# Nanobody mutants against a DUF1877 family protein

Target, a DUF1877 family protein from a Planctomycetales bacterium: MSVESGLGRGAYIVLTREDAKELFSQEGDAAVRTVAERLRNSKKHIELDLVLECGTSWDPIHRALTDGTLNQDVEDFPLDHCVLGGKRLHEGKDFEAILIRPDIVPHVAAGMHDLKRAEFTERYMALDPAAYGKQPTEAEGDETWAMLKLIRQLFEDAGNEHAAVLFTVAR

Starting nanobody (numbered sequentially, not by an antibody scheme): EVKLVESGGGLVQPGGSLRLSCAASGSLLRFPVNGWYRQTPGKQRDLVADITTSGETIYGDSVKGRFTISRDNTKNTVYLQMNSLKPEDTAVYYCYGYSPSNDRYWGQGTQVTVSS

A model of the two together, with the target as the first chain:
């Protein structure tokens, strides 16, 4: 049963130098969103493994790695930068576009690398059902951990290329 | 308002050593990442090294094994020990801090010149 039918599906995009330059030149939420969505759906980027669709897993990931909420202002570097903690490129709440600069990407990757499955599972299972909006389950925890490993690999690869990473989700 | 001030640059012969310092006007703990970039005329700033509050370090490929970054939170100072200097290390070296607001703060820069 899906009680979260309106929850946004997120994606991570490794930004080429040209992508980052284009994205930084945009003014206003509509322009930023247009570029982010184009990059997310770009056949070229998808074929180069520069796009990772993470579904709704970004939500429990951010909560488990920070304070149990979707607070963007938690200061718990580097893990607070895995989803919502980077540079916001948007002002409204219609979508998220969160940038991790190339010099920061390797530190976030290292933080995820050092995180053990058992520690993540403990944090995820401790999520407050009232705040999270549902009961944490072992099956969802396993799926969420599997996605976190893919996100870690994306950050490691981006770090090796000295690239920025964009997280985006439409609400 | 936190300010970063570099010192320790100068002229040195190839193979020599220098130690750069970056003094913060407030607590370094306000910066989850501190580091050093360098810039030659007409080029973008390149990462030299950075260090997190937990002590994790990253070095640029051209300086790995020769340079060492460290931080002293009691003195609010970041250090860059530069050994086995080469002419290609000649640049203006900038200290930086990455803040919780996701901005980077830069010092004024200090010139390092490696020449015989």

All structures and binding changes here were computed predictions, and none was confirmed by measurement.

## 1. E56V

In the nanobody's CDR2, E56 only grazed target H107. Predicted affinity following E56V turned out higher, and this mutant became the parent sequence. V56 made the same marginal contact, so the contacts did not explain the gain.

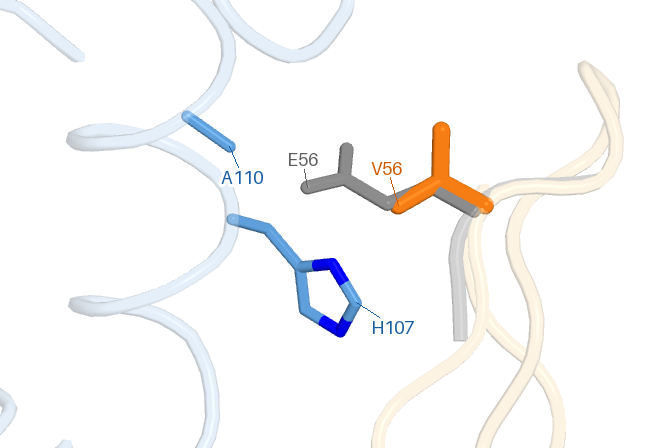
E56V near target H107 and A110, with the old side chain in gray, the new one in orange and target residues in blue. In every panel, a dashed line is a polar contact in that particular model; only those that persist from model to model count as bonds in the text.

## 2. D103R

The binder's D103, in CDR3, lightly touched target K87. When placed in the parent sequence, D103R seemed unfavorable to predicted binding and was dropped. R103 had no lasting target contact. Replacing a negative charge with a positive one near a lysine probably turned attraction into repulsion.

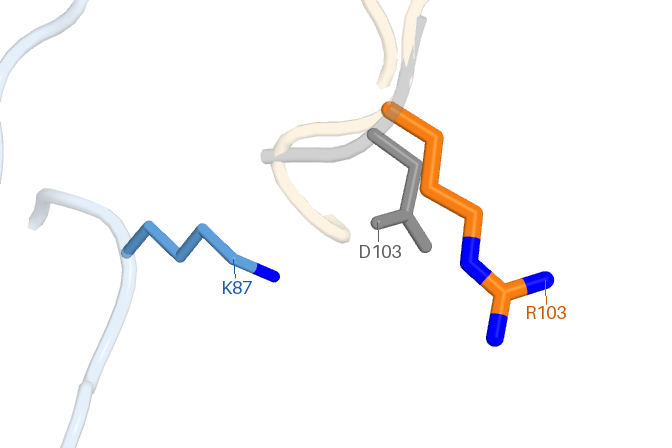
Binder mutation D103R with target K87.

## 3. T52Y

T52 in CDR2 rested against H107 on a target helix. Carrying T52Y, the binder was predicted to bind far worse than the parent sequence, which was retained. No reliable bound structure emerged. The tyrosine ring may have been too large for the space threonine occupied.

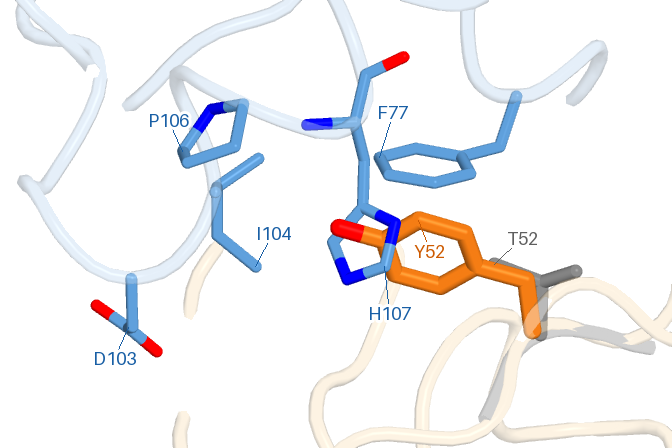
T52Y laid onto the parent's pose, with target F77, D103, I104, P106 and H107.

## 4. P100K

P100 in CDR3 packed against E75 in a target loop. Computed affinity rose following P100K, and the mutation was carried forward. K100 kept the packing and added a salt bridge to E75. That charge pairing plausibly outweighed the loss of a hydrogen bond from binder N102 to the backbone of target G86.

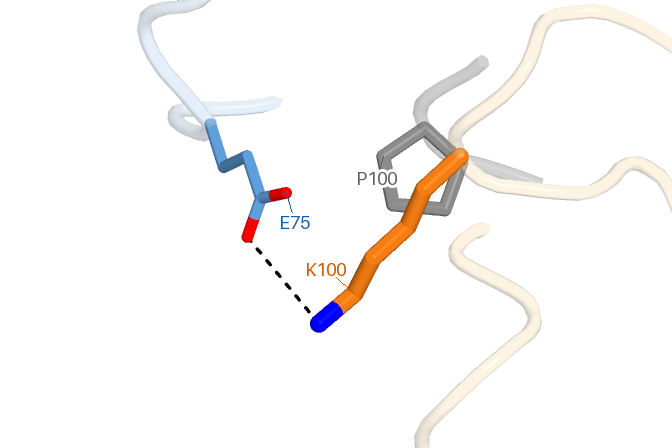
P100K with target E75.

## 5. T52R

This mutant again replaced T52, the CDR2 residue lying against target H107. In the parent sequence, T52R appeared strongly unfavorable to modelled binding and was discarded. The complex could not be placed with confidence. Arginine and tyrosine differ in chemistry but are both much larger than threonine, which suggested limited room here.

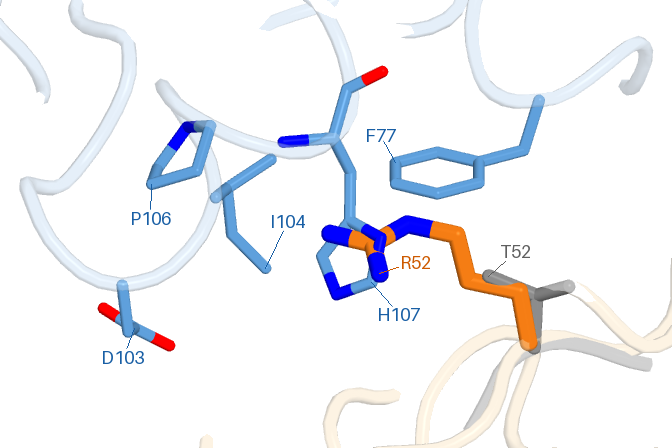
T52R overlaid on the parent's pose, with target F77, D103, I104, P106 and H107.

## 6. S54N

S54 in CDR2 had no consistent contact with the target. With S54N, the binder was expected to bind like the parent sequence, so serine stayed. N54 just reached target F77, apparently too lightly to matter.

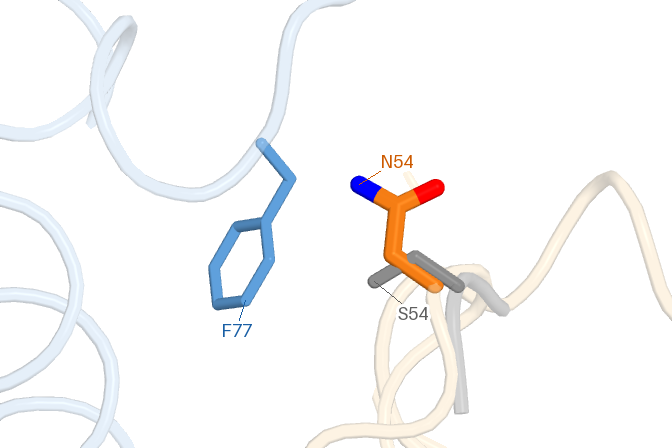
S54N with target F77.

## 7. R104E

The binder's R104, in CDR3, formed a salt bridge with target D103 and packed against the like-charged target R101. Predicted affinity after R104E was essentially unchanged, and arginine was kept. E104 still packed against R101 and now formed its salt bridge there instead. With both charges available on this target loop, the reversal probably traded one partner for a comparable one.

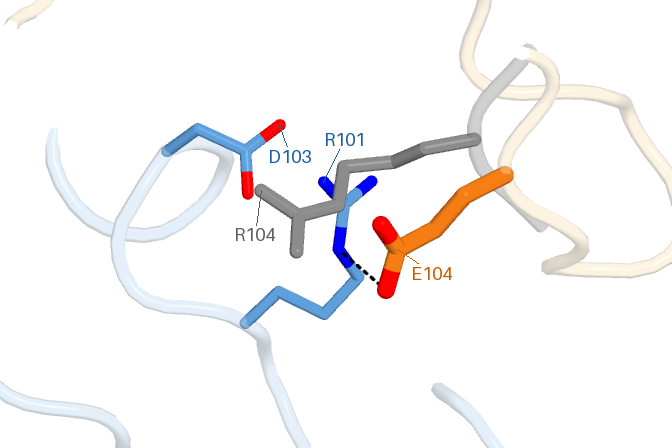
Binder mutation R104E with target R101 and D103.

## 8. Y98G

Y98 in CDR3 hydrogen-bonded to target H81 and packed against both H81 and I104, two helical residues. Y98G seemed highly unfavorable to computed binding and was not adopted. No dependable pose was found. Removing the side chain presumably left a cavity and eliminated the hydrogen bond.

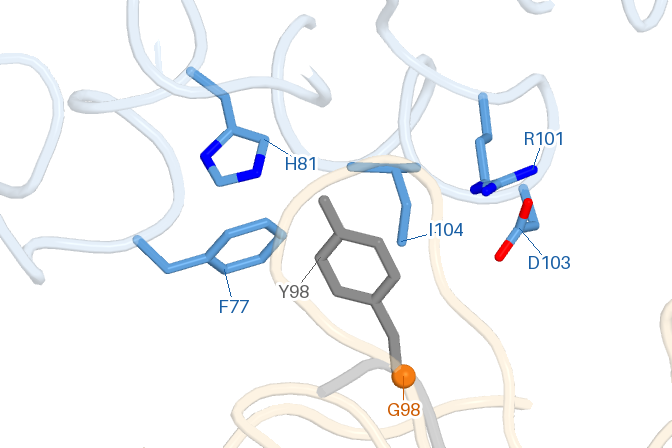
Y98G laid onto the parent's pose, with target F77, H81, R101, D103 and I104.

## 9. Y98T

Here threonine replaced Y98, the binder's contact with target H81 and I104. Carrying Y98T, the nanobody was predicted to bind much worse than the parent sequence, so tyrosine remained. The binding mode was again uncertain. Threonine has a hydroxyl, but it was probably too short to supply the ring's reach and packing.

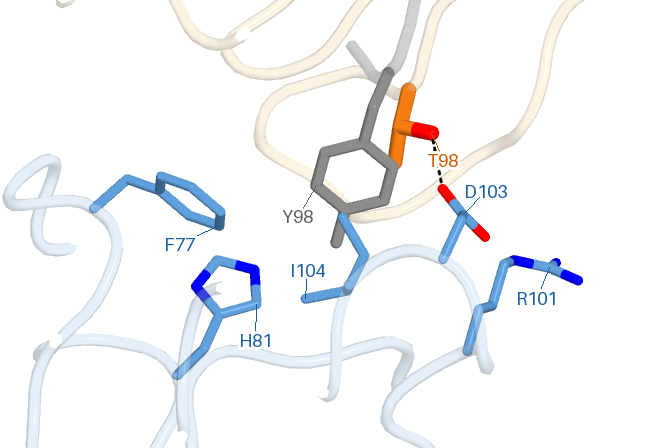
Y98T with target F77, H81, R101, D103 and I104.

## 10. N102K

N102 in CDR3 hydrogen-bonded to target H81, packed against target G86 and K87, and bonded through its backbone to target R101. Modelled affinity following N102K came out higher, making this the new parent sequence. K102 gave up those hydrogen bonds but made one to the backbone of target G85, while packing against H81, G86 and K87. Its long, flexible chain may have fitted this glycine-containing loop better.

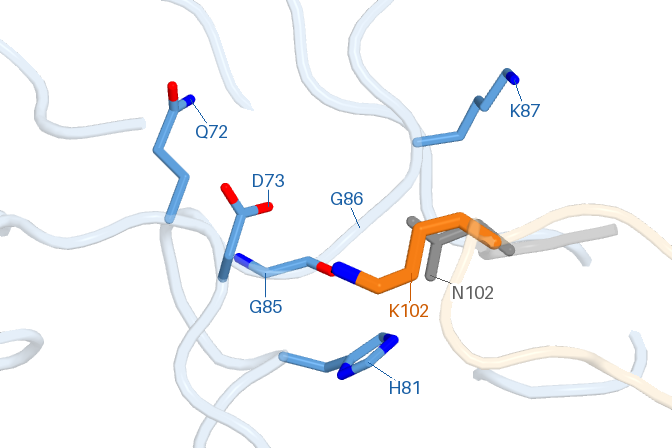
N102K with target Q72, D73, H81, G85, G86 and K87.

## 11. Y98E

This mutation put an acid in place of binder Y98, against target H81 and I104. In the parent sequence, Y98E appeared very unfavorable to predicted binding and was rejected. It too yielded no trustworthy complex. A carboxylate would suit isoleucine poorly, but the simplest reading of all three substitutions was that the site needed the packing and hydrogen bond tyrosine provided.

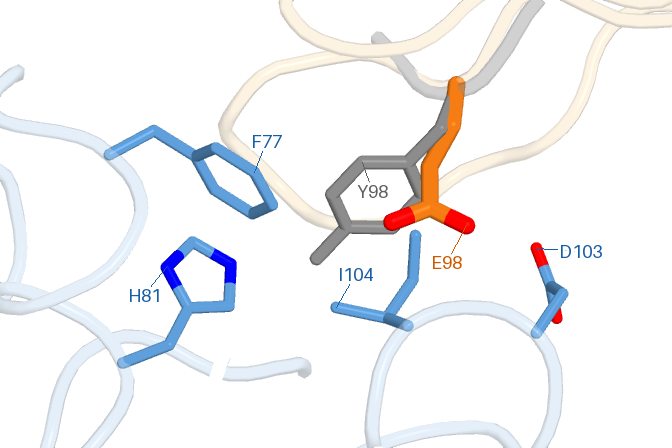
Y98E overlaid on the parent's pose, with target F77, H81, D103 and I104.

## 12. K100R

K100 in CDR3 packed against target E75 and formed a salt bridge with it. With K100R, the binder was computed to bind worse than the parent sequence, and lysine was retained. R100 made the same contacts, leaving the decline unexplained. Positive charge alone was evidently not the whole story.

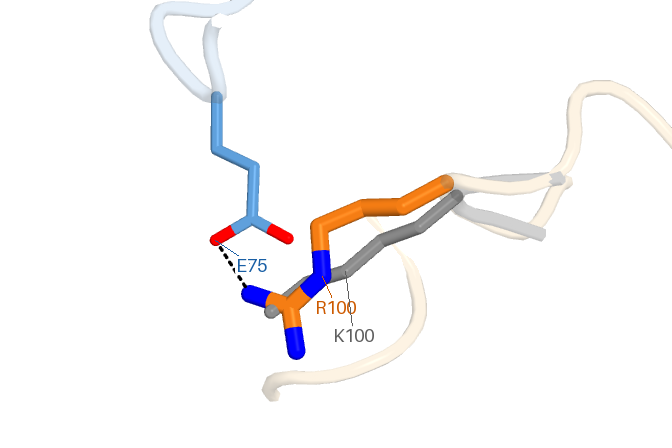
K100R with target E75.

## 13. P32Y

P32 in CDR1 lay against F77 in a target loop. Predicted affinity following P32Y turned out higher, and the mutation joined the parent sequence. Y32 kept the F77 contact and extended to target H81, while binder K102 gained a salt bridge to target D73. Broader ring packing, the new charge pair or both could have accounted for the gain.

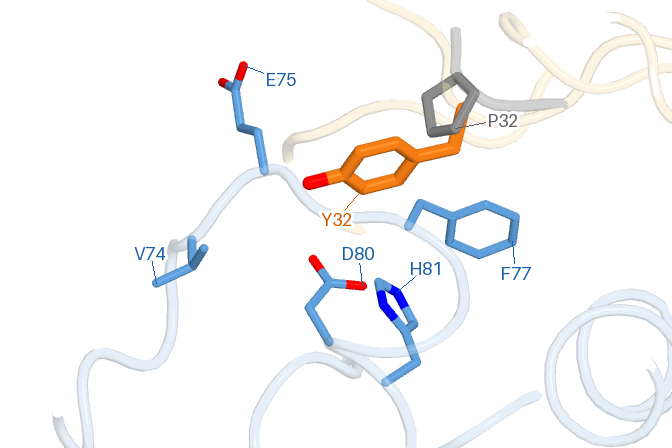
P32Y with target V74, E75, F77, D80 and H81.

## 14. K102V

K102 in CDR3 paired with target D73, hydrogen-bonded to the G85 backbone and packed against H81, G86 and K87. K102V seemed severely unfavorable to modelled binding and was set aside. V102 held no stable target contact, and its neighbors rearranged. Binder K100 left target E75 for G85 and the Q72 backbone, binder D103 packed against target R101, and binder Y96 lost its packing on target D103. Lacking the polar tip of lysine or asparagine, valine probably could not hold CDR3 in place.

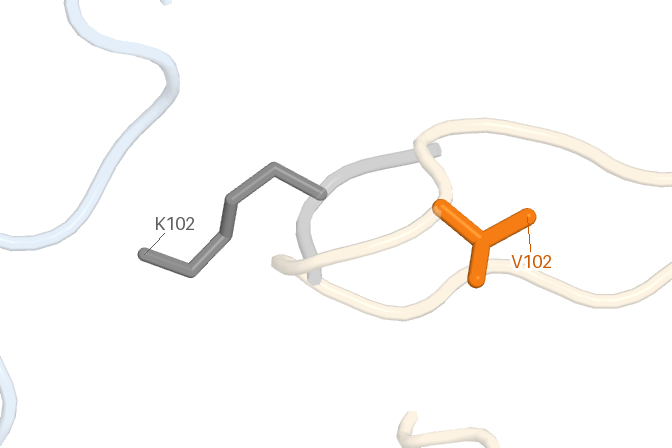
K102V, with the parent binder laid onto the mutant's pose and no target residue near enough to draw.

## 15. T53N

T53 in CDR2 made no persistent target contact. Carrying T53N, the binder was expected to bind about as well as the parent sequence, which stayed in place. N53 brushed target F77 and binder T52 now packed against it, while binder Y96 lost contact with target D103. These shifts may have been minor or may have cancelled.

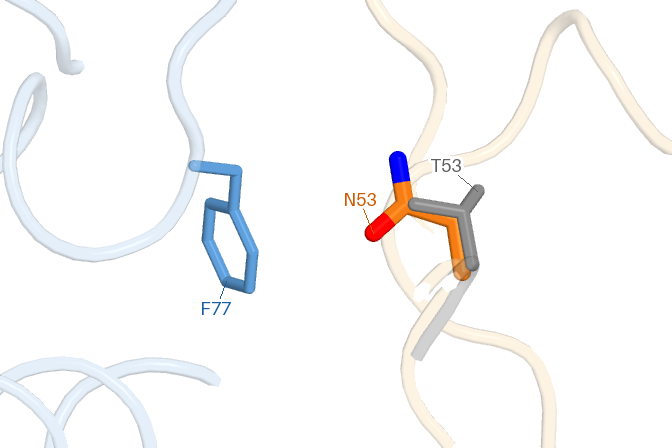
T53N with target F77.

## 16. L29S

L29 in CDR1 did not regularly touch the target. Computed affinity following L29S was about the same, and leucine was kept. S29 also stayed clear of the target, which likely explained the indifference. Elsewhere, framework Q44 gained packing against target R17, with no evident benefit.

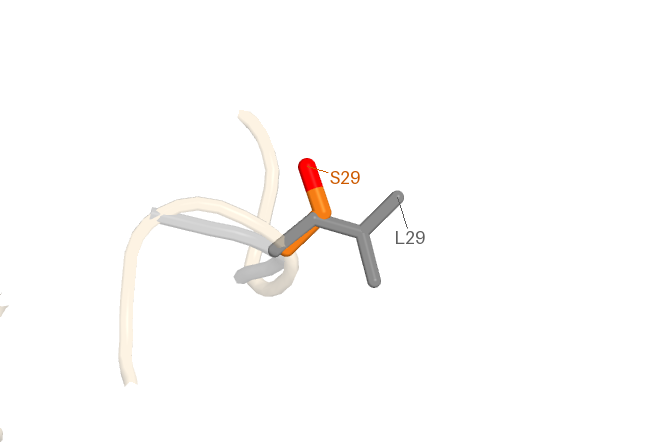
L29S, with no target residue close enough to draw.

## Final design

The best design carried P32Y+E56V+P100K+N102K. It had a confidently modelled interface and was predicted to bind far better than the starting nanobody.

Final sequence: EVKLVESGGGLVQPGGSLRLSCAASGSLLRFYVNGWYRQTPGKQRDLVADITTSGVTIYGDSVKGRFTISRDNTKNTVYLQMNSLKPEDTAVYYCYGYSKSKDRYWGQGTQVTVSS

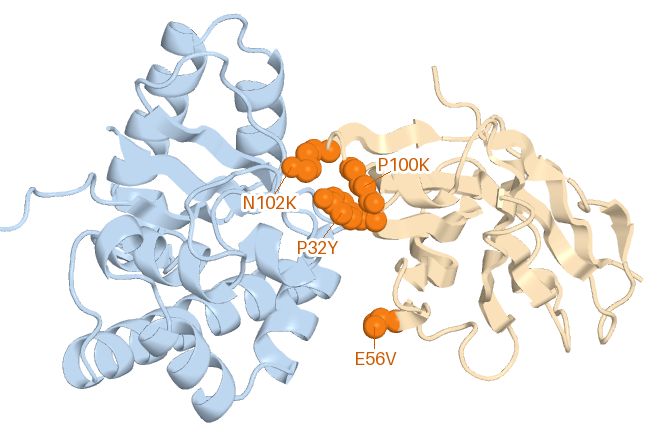
The final complex, with the target in pale blue, the binder in pale orange and the mutated side chains as orange spheres.

## What the target wants from a binder

The predictions favored tyrosines against the target's F77, H81 and I104 patch. Binder Y98 packed against H81 and I104 and hydrogen-bonded to H81, and Y32 covered F77 and H81. Glycine, threonine and glutamate at 98 should be avoided; other aromatics were not tried.

At target H107, the predictions favored keeping binder position 52 small, as threonine, and avoiding bulky tyrosine or arginine. Binder V33, D50 and I58 also packed against this histidine, with D50 adding a hydrogen bond, and framework Q44 bonded to target R17, but none of these was mutated. Valine was preferred to glutamate at 56 for no clear reason.

Along the target loops, the predictions favored CDR3 lysines at 100, for E75, and at 102, for D73 and the G85 backbone. Binder D103 formed a salt bridge with target K87 in the final model, so positive charge was not welcome everywhere. Arginine at 100 or 103 and especially valine at 102 were disfavored. Binder position 104 accepted either charge, and positions 29, 53 and 54 were indifferent to the small polar replacements tried.